Q: A phenylalanine on one strand of the target meets both chains of the starting antibody Fv. The target is large ribosomal subunit protein uL23m from a Nitrospinota bacterium.

The target sequence is: MLSEGNWVTFRVHPDANKIEVREAIQKIFSVSVLQVNTQIVRGKRRRFGKTMGQSKAWKKAMVRLKEGDKN

The starting Fv is: VH: QVQLVQSGAEVKKPGASVKVSCKAFGYTFTDAVIHWVRQAPGQGLEWVGWIYPKNGLSNYAQKFQGRVTMTRDTSISTAYMELSRLRSDDTAVYYCARDDQNGKTKPALDYWGQGTMVTVSS VL: DIQMTQSPSSVSASVGDRVTIACRASQSISKYLNWYQQRPGKAPQLLIYAASNLQSGVPSRFSGSGSGTDFTLTINSLQPEDFATYYCQQSYTFRWTFGGGTKLEIK

What surrounds that phenylalanine?

A: It is target Phe10, on a strand running from Val8 to Val12, near a helix bearing Ala24, Ile25, Lys27, Ile28 and Phe29. The antibody's CDR-H2 loop hydrogen-bonds along the strand and also reaches the helix. CDR-H3 touches Ile28, while CDR-L3 covers Phe10 and its neighbors.

All the structures and binding effects here are computed, and none is measured. Antibody residues carry H: or L: for the heavy or light chain, and target residues have no prefix. Numbering runs sequentially along each chain, without an antibody scheme.

Q: What happens with H:Tyr52 to Val?

A: This CDR-H2 tyrosine lies against Ala24 and Ile28 on the helix. The mutant is expected to be a far weaker binder than the start, which remains the template, meaning the best design so far. No reliable bound arrangement emerges. Valine is probably too short to cover the surface beneath the ring.

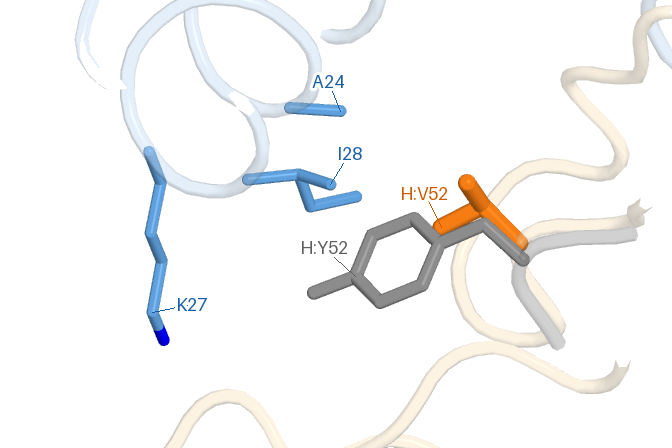
H:Tyr52 to Val, with the old side chain gray, the new one orange, and target Ala24, Lys27 and Ile28 blue. Throughout, dashed lines are the polar contacts of just the one model drawn; a bond that most other predictions lack is treated as absent in the text.

Q: And H:Gly56 to Ala, in the same loop?

A: The glycine only grazes Arg11, Val12 and His13. This edit is expected to help, and the mutant becomes the template. The added methyl group rests on His13, plausibly filling a small gap, and alanine may also limit the loop's flexibility.

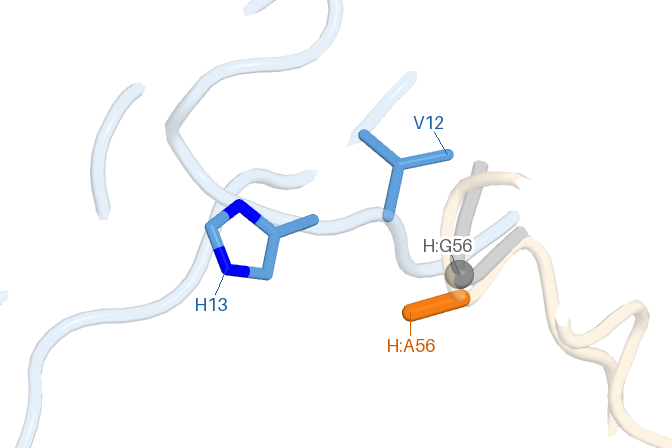
H:Gly56 to Ala beside target Val12 and His13.

Q: How does H:Tyr52 to His fare?

A: It swaps the ring over Ala24 and Ile28 for a different one. The mutant underperforms the template by a wide margin in silico and cannot be placed on the target with confidence. A smaller, more polar ring seems a poor match for this nonpolar patch.

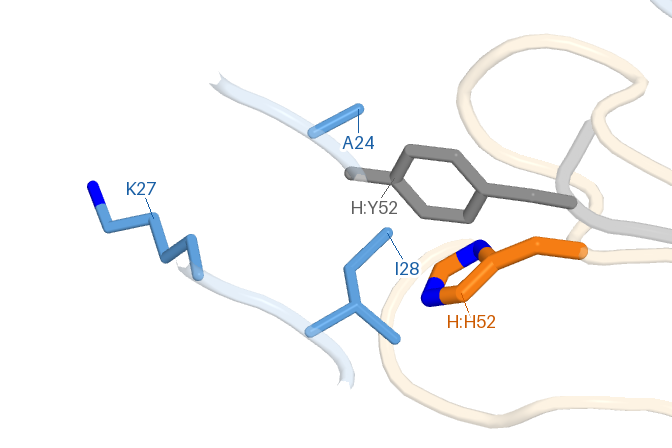
H:Tyr52 to His near target Ala24, Lys27 and Ile28.

Q: What about L:Phe94 to Trp?

A: This CDR-L3 phenylalanine sits among Val8, Phe10, Phe29, Leu65 and Asn71. Tryptophan is expected to reduce affinity, so phenylalanine stays. The larger ring touches the same residues, and the contacts alone do not explain the loss.

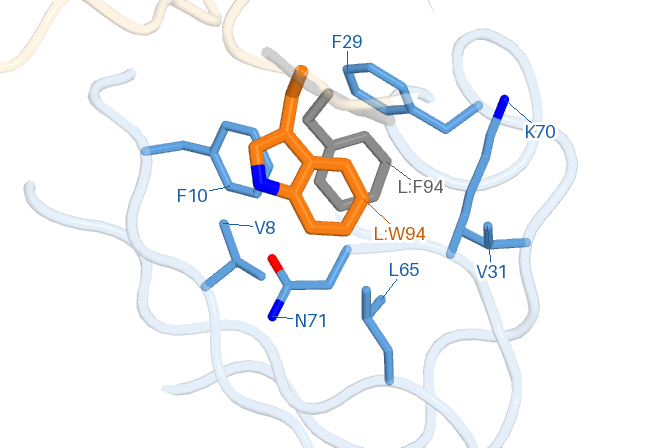
L:Phe94 to Trp among target Val8, Phe10, Phe29, Leu65 and Asn71.

Q: In CDR-H3, what does H:Gln101 to Ile do?

A: The glutamine leans on Ile28. The mutant outperforms the template in silico and replaces it, keeping H:Ala56. Isoleucine touches both Lys27 and Ile28, and its hydrocarbon side chain probably suits them better than an amide does. Nearby, H:Asn102 gains a hydrogen bond to Lys27 and H:Lys106 gains one to that residue's backbone, although L:Thr93 loses contact with Asn71.

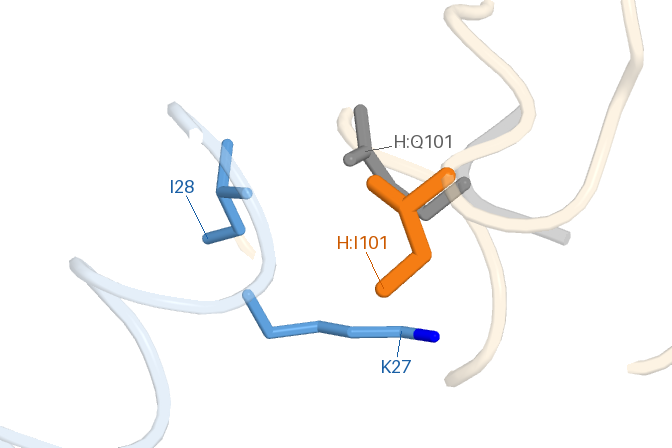
H:Gln101 to Ile next to target Lys27 and Ile28.

Q: What is predicted for H:Tyr52 to Lys?

A: Again the tyrosine's partners are Ala24 and Ile28. The edit is expected to hurt greatly and is not kept. The prediction settles on no dependable complex. Lysine has length, but it lacks a flat face and would probably bring an unpaired charge onto nonpolar surface.

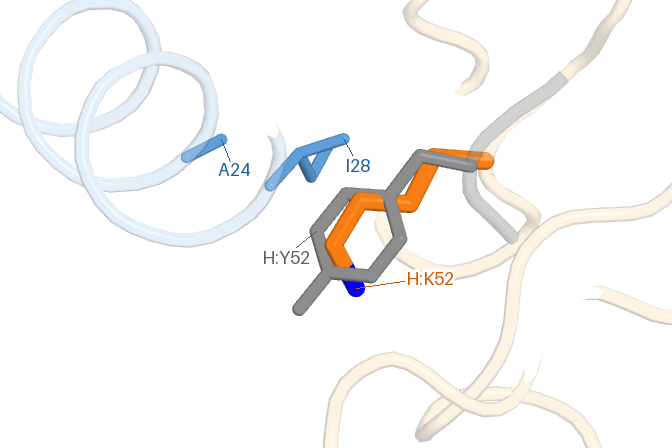
H:Tyr52 to Lys with target Ala24 and Ile28.

Q: How about H:Asn55 to Ile?

A: In the template, this CDR-H2 asparagine touches Val12, and its backbone hydrogen-bonds to the backbone of His13. Isoleucine is expected to enhance affinity, so it joins H:Ala56 and H:Ile101 in the template. It preserves both interactions and also reaches Ala16, Glu20 and Val21, while L:Thr93 regains Asn71. The likely benefit is that a branched, nonpolar side chain fills a mostly hydrophobic corner between strand and helix.

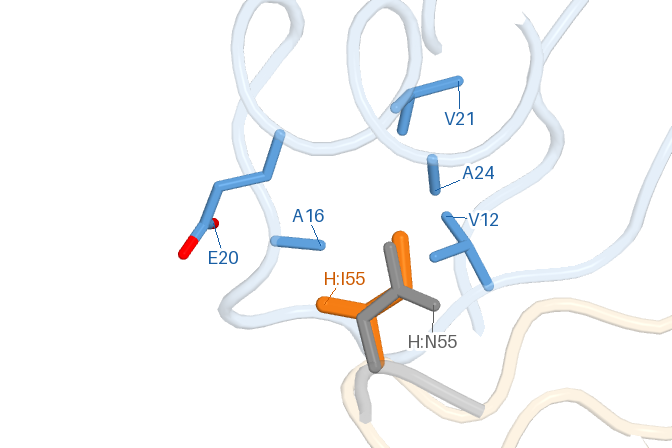
H:Asn55 to Ile among target Val12, Ala16, Glu20 and Val21.

Q: What comes of L:Phe94 to Val?

A: The ring contacts Val8, Phe10, Phe29, Leu65 and Asn71. The mutant performs about the same in silico, leaving the template unchanged. Valine loses Leu65 but keeps the others, and H:Lys106 picks up a hydrogen bond to Ser30. Taken with the tryptophan mutant, this suggests that the site accepts a smaller hydrophobic group more readily than a larger one.

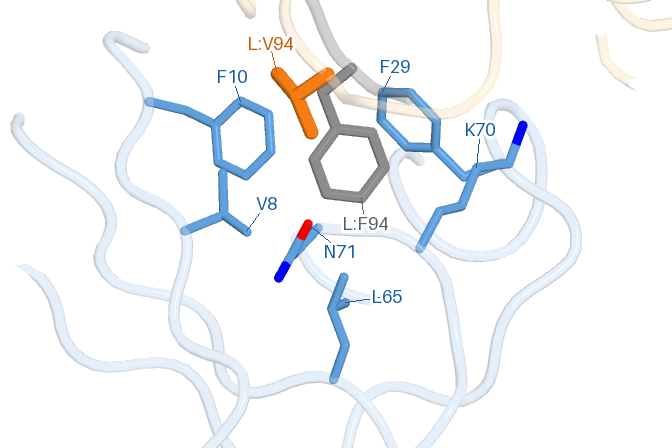
L:Phe94 to Val among target Val8, Phe10, Phe29, Leu65 and Asn71.

Q: And L:Tyr92 to Glu?

A: This CDR-L3 tyrosine rests against Lys70, in a target loop. Predicted affinity hardly moves, and the template stands. The glutamate forms a backbone hydrogen bond with Lys70, while L:Thr93 loses Asn71. Opposite charges might seem attractive here, but no salt bridge appears in the model.

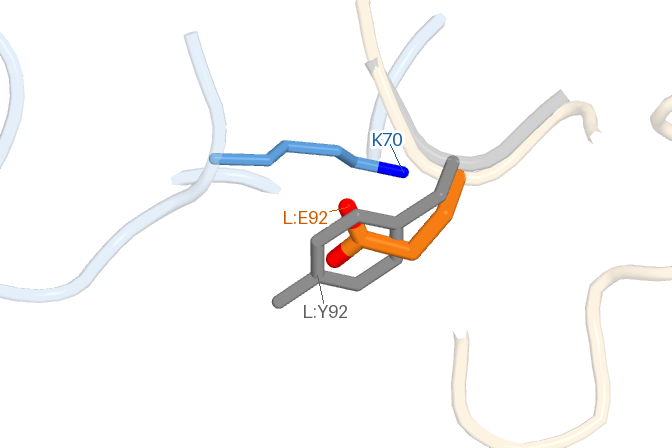
L:Tyr92 to Glu beside target Lys70.

Q: What does H:Tyr52 to Phe do?

A: It removes the hydroxyl from the ring covering Ala24 and Ile28. The mutant is expected to bind about as well as the template, which keeps its tyrosine. Phenylalanine holds both contacts. Set against valine, histidine and lysine, this implies that the six-membered aromatic ring matters and the hydroxyl is dispensable.

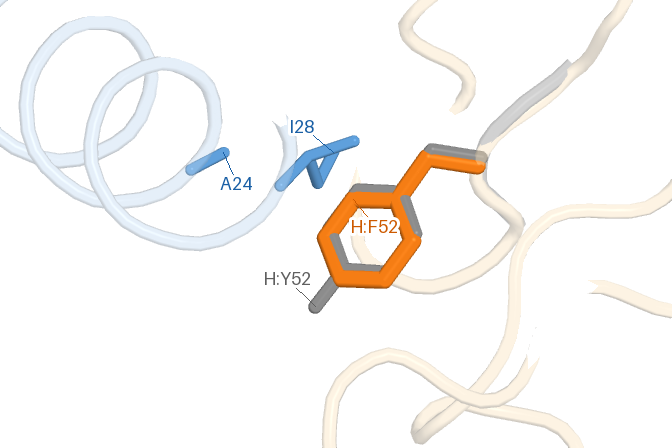
H:Tyr52 to Phe with target Ala24 and Ile28.

Q: How does H:Lys106 to Trp turn out?

A: This CDR-H3 lysine touches Ile28 and hydrogen-bonds to the backbone of Lys27, while lying near that residue's positive charge. The edit is expected to make little difference and is not adopted. Tryptophan finds no lasting contact, and H:Asn102 loses its bond to Lys27. Relief of charge repulsion may offset those losses, or the interactions may simply be worth little.

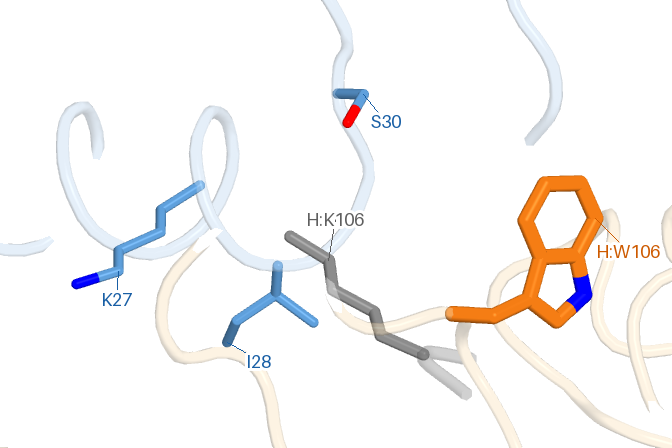
H:Lys106 to Trp near target Lys27, Ile28 and Ser30.

Q: What about L:Tyr92 to Asn?

A: The tyrosine's partner is Lys70. In silico the mutant is roughly level with the template, which stays. Asparagine only brushes the lysine, so the ring's packing there appears to contribute little.

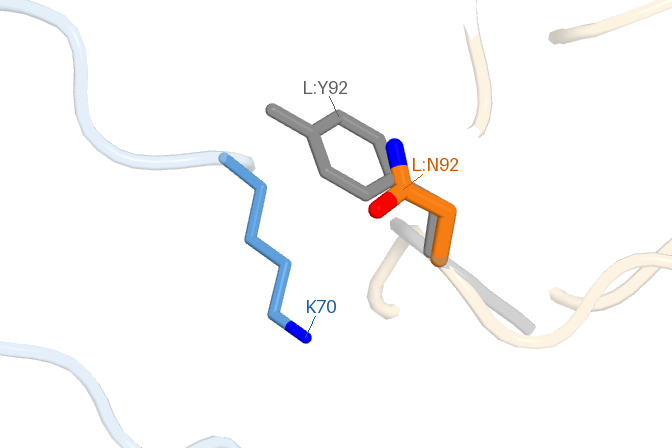
L:Tyr92 to Asn beside target Lys70.

Q: Back in CDR-H2, what happens with H:Leu57 to Val?

A: The leucine bridges Phe10 and Val12 on the strand and Ile25 on the helix. A far weaker binder is expected, so leucine is retained. Valine still touches Phe10 and Val12 but misses Ile25. In addition, H:Ile55 loses Val12 and the framework residue H:Tyr60 loses Arg11. A shorter side chain that branches next to the backbone may disturb how the whole loop sits.

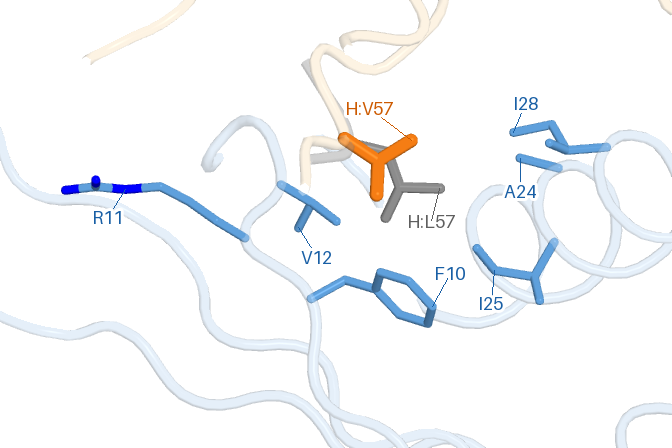
H:Leu57 to Val among target Phe10, Arg11, Val12 and Ile25.

Q: And L:Tyr32 to Asn, in CDR-L1?

A: This tyrosine makes only glancing contact with Lys70. The edit is expected neither to help nor to hurt appreciably, and the template is unchanged. Asparagine has no persistent target contact, consistent with a position at the fringe of the interface.

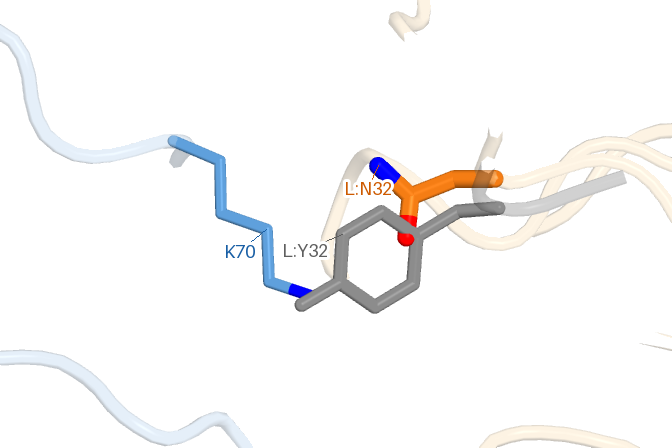
L:Tyr32 to Asn near target Lys70.

Q: What is the prediction for L:Tyr92 to Ala?

A: This trims the side chain lying on Lys70 to a methyl group. Expected affinity is about the same, so the template keeps tyrosine. Alanine just skims Lys70 and Asn71. With glutamate and asparagine also tolerated, the position seems to ask little of its side chain.

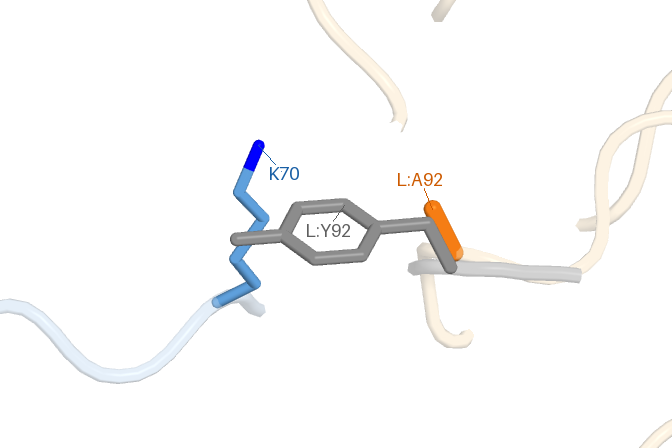
L:Tyr92 to Ala beside target Lys70.

Q: How does H:Leu57 to Ile compare with the template?

A: The leucine against Phe10, Val12 and Ile25 is replaced by its isomer. The mutant underperforms severely in silico and is set aside. Isoleucine reaches the same residues, but H:Ile55 again loses Val12. Losing Ile25 therefore cannot explain both mutants at this position. Valine and isoleucine both branch at the beta carbon, which may crowd the loop where it pairs with the target strand, though the contacts only partly account for so large a drop.

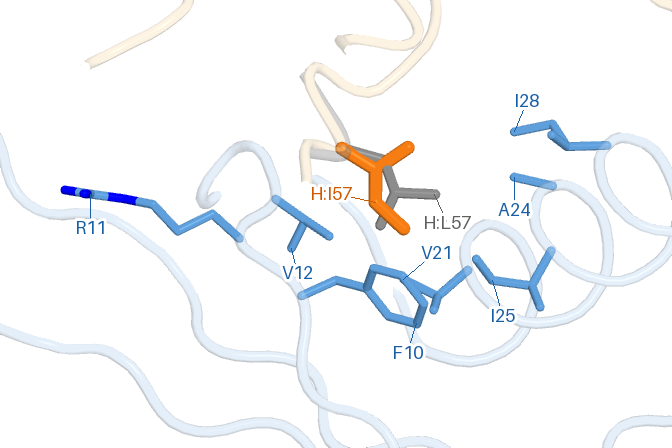
H:Leu57 to Ile among target Phe10, Val12, Val21 and Ile25.

Q: What does H:Ile55 to His do?

A: The isoleucine touches Val12, Ala16, Glu20 and Val21, with a backbone hydrogen bond to His13. Histidine is expected to reduce affinity, and isoleucine stays. The backbone bond survives, but the side chain now rests only on Glu20. As with asparagine, a polar group seems less able to fill the hydrophobic corner.

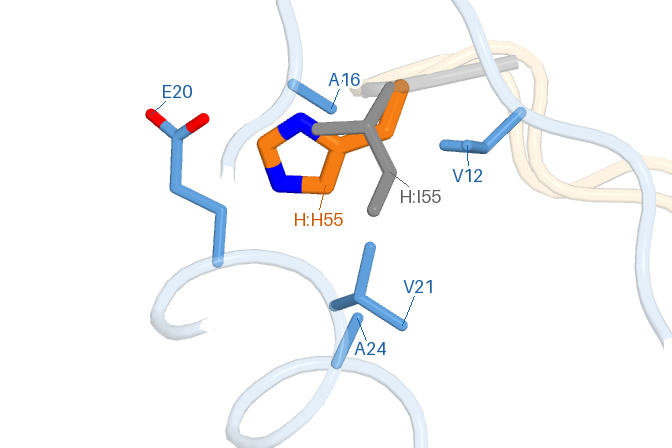
H:Ile55 to His among target Val12, Ala16, Glu20 and Val21.

Q: And H:Asn102 to Gly?

A: This CDR-H3 asparagine hydrogen-bonds to Lys27. The mutant roughly matches the template in silico and does not replace it. Glycine makes no stable contact with the target, suggesting that the bond adds little, perhaps because water competes for it.

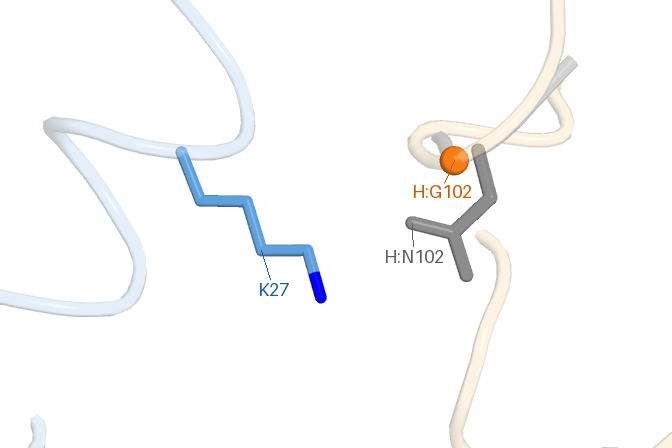
H:Asn102 to Gly near target Lys27.

Q: Which design comes out best overall?

A: It is the one combining H:Gly56 to Ala, H:Gln101 to Ile and H:Asn55 to Ile. It is expected to be a far stronger binder than the start, and its interface is predicted with confidence.

Its sequence is: VH: QVQLVQSGAEVKKPGASVKVSCKAFGYTFTDAVIHWVRQAPGQGLEWVGWIYPKIALSNYAQKFQGRVTMTRDTSISTAYMELSRLRSDDTAVYYCARDDINGKTKPALDYWGQGTMVTVSS VL: DIQMTQSPSSVSASVGDRVTIACRASQSISKYLNWYQQRPGKAPQLLIYAASNLQSGVPSRFSGSGSGTDFTLTINSLQPEDFATYYCQQSYTFRWTFGGGTKLEIK

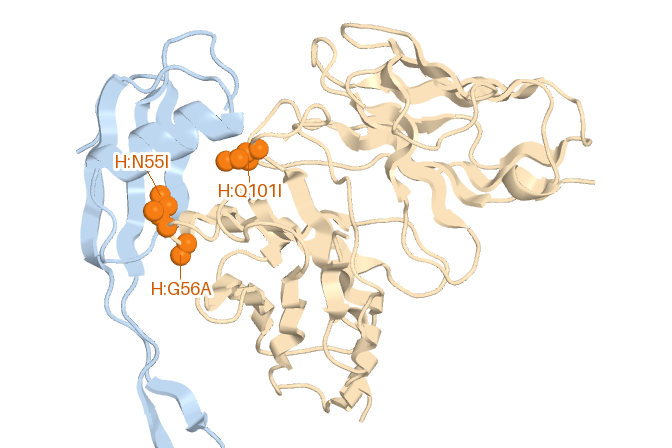
The whole final complex, with the target pale blue, the binder pale orange, and side chains that differ from the start as orange spheres.

Q: So what does this target want from a binder?

A: The predictions favor well-fitted nonpolar side chains on the strand and helix, with CDR-H2 carrying much of the interface. They call for a tyrosine or phenylalanine ring at H:52 over Ala24 and Ile28, and for leucine at H:57 between Phe10, Val12 and Ile25. They also prefer isoleucine at H:55 toward Ala16 and Val21, alanine at H:56 against His13, and isoleucine at H:101 on Lys27 and Ile28. Either phenylalanine or valine serves at L:94.

In the model, H:Trp50 covers Phe10 and Phe29, H:Val33 meets Ile28, and H:Ser58 and H:Asn59 hydrogen-bond to the strand's backbone, although no mutant tests these positions. The contacts of L:Tyr92 and L:Tyr32 with Lys70 look dispensable, as do the hydrogen bonds from H:Asn102 and H:Lys106.

The predictions argue most strongly against valine, histidine or lysine at H:52 and beta-branched valine or isoleucine at H:57. They also disfavor polar asparagine or histidine at H:55 and the bulk of tryptophan at L:94.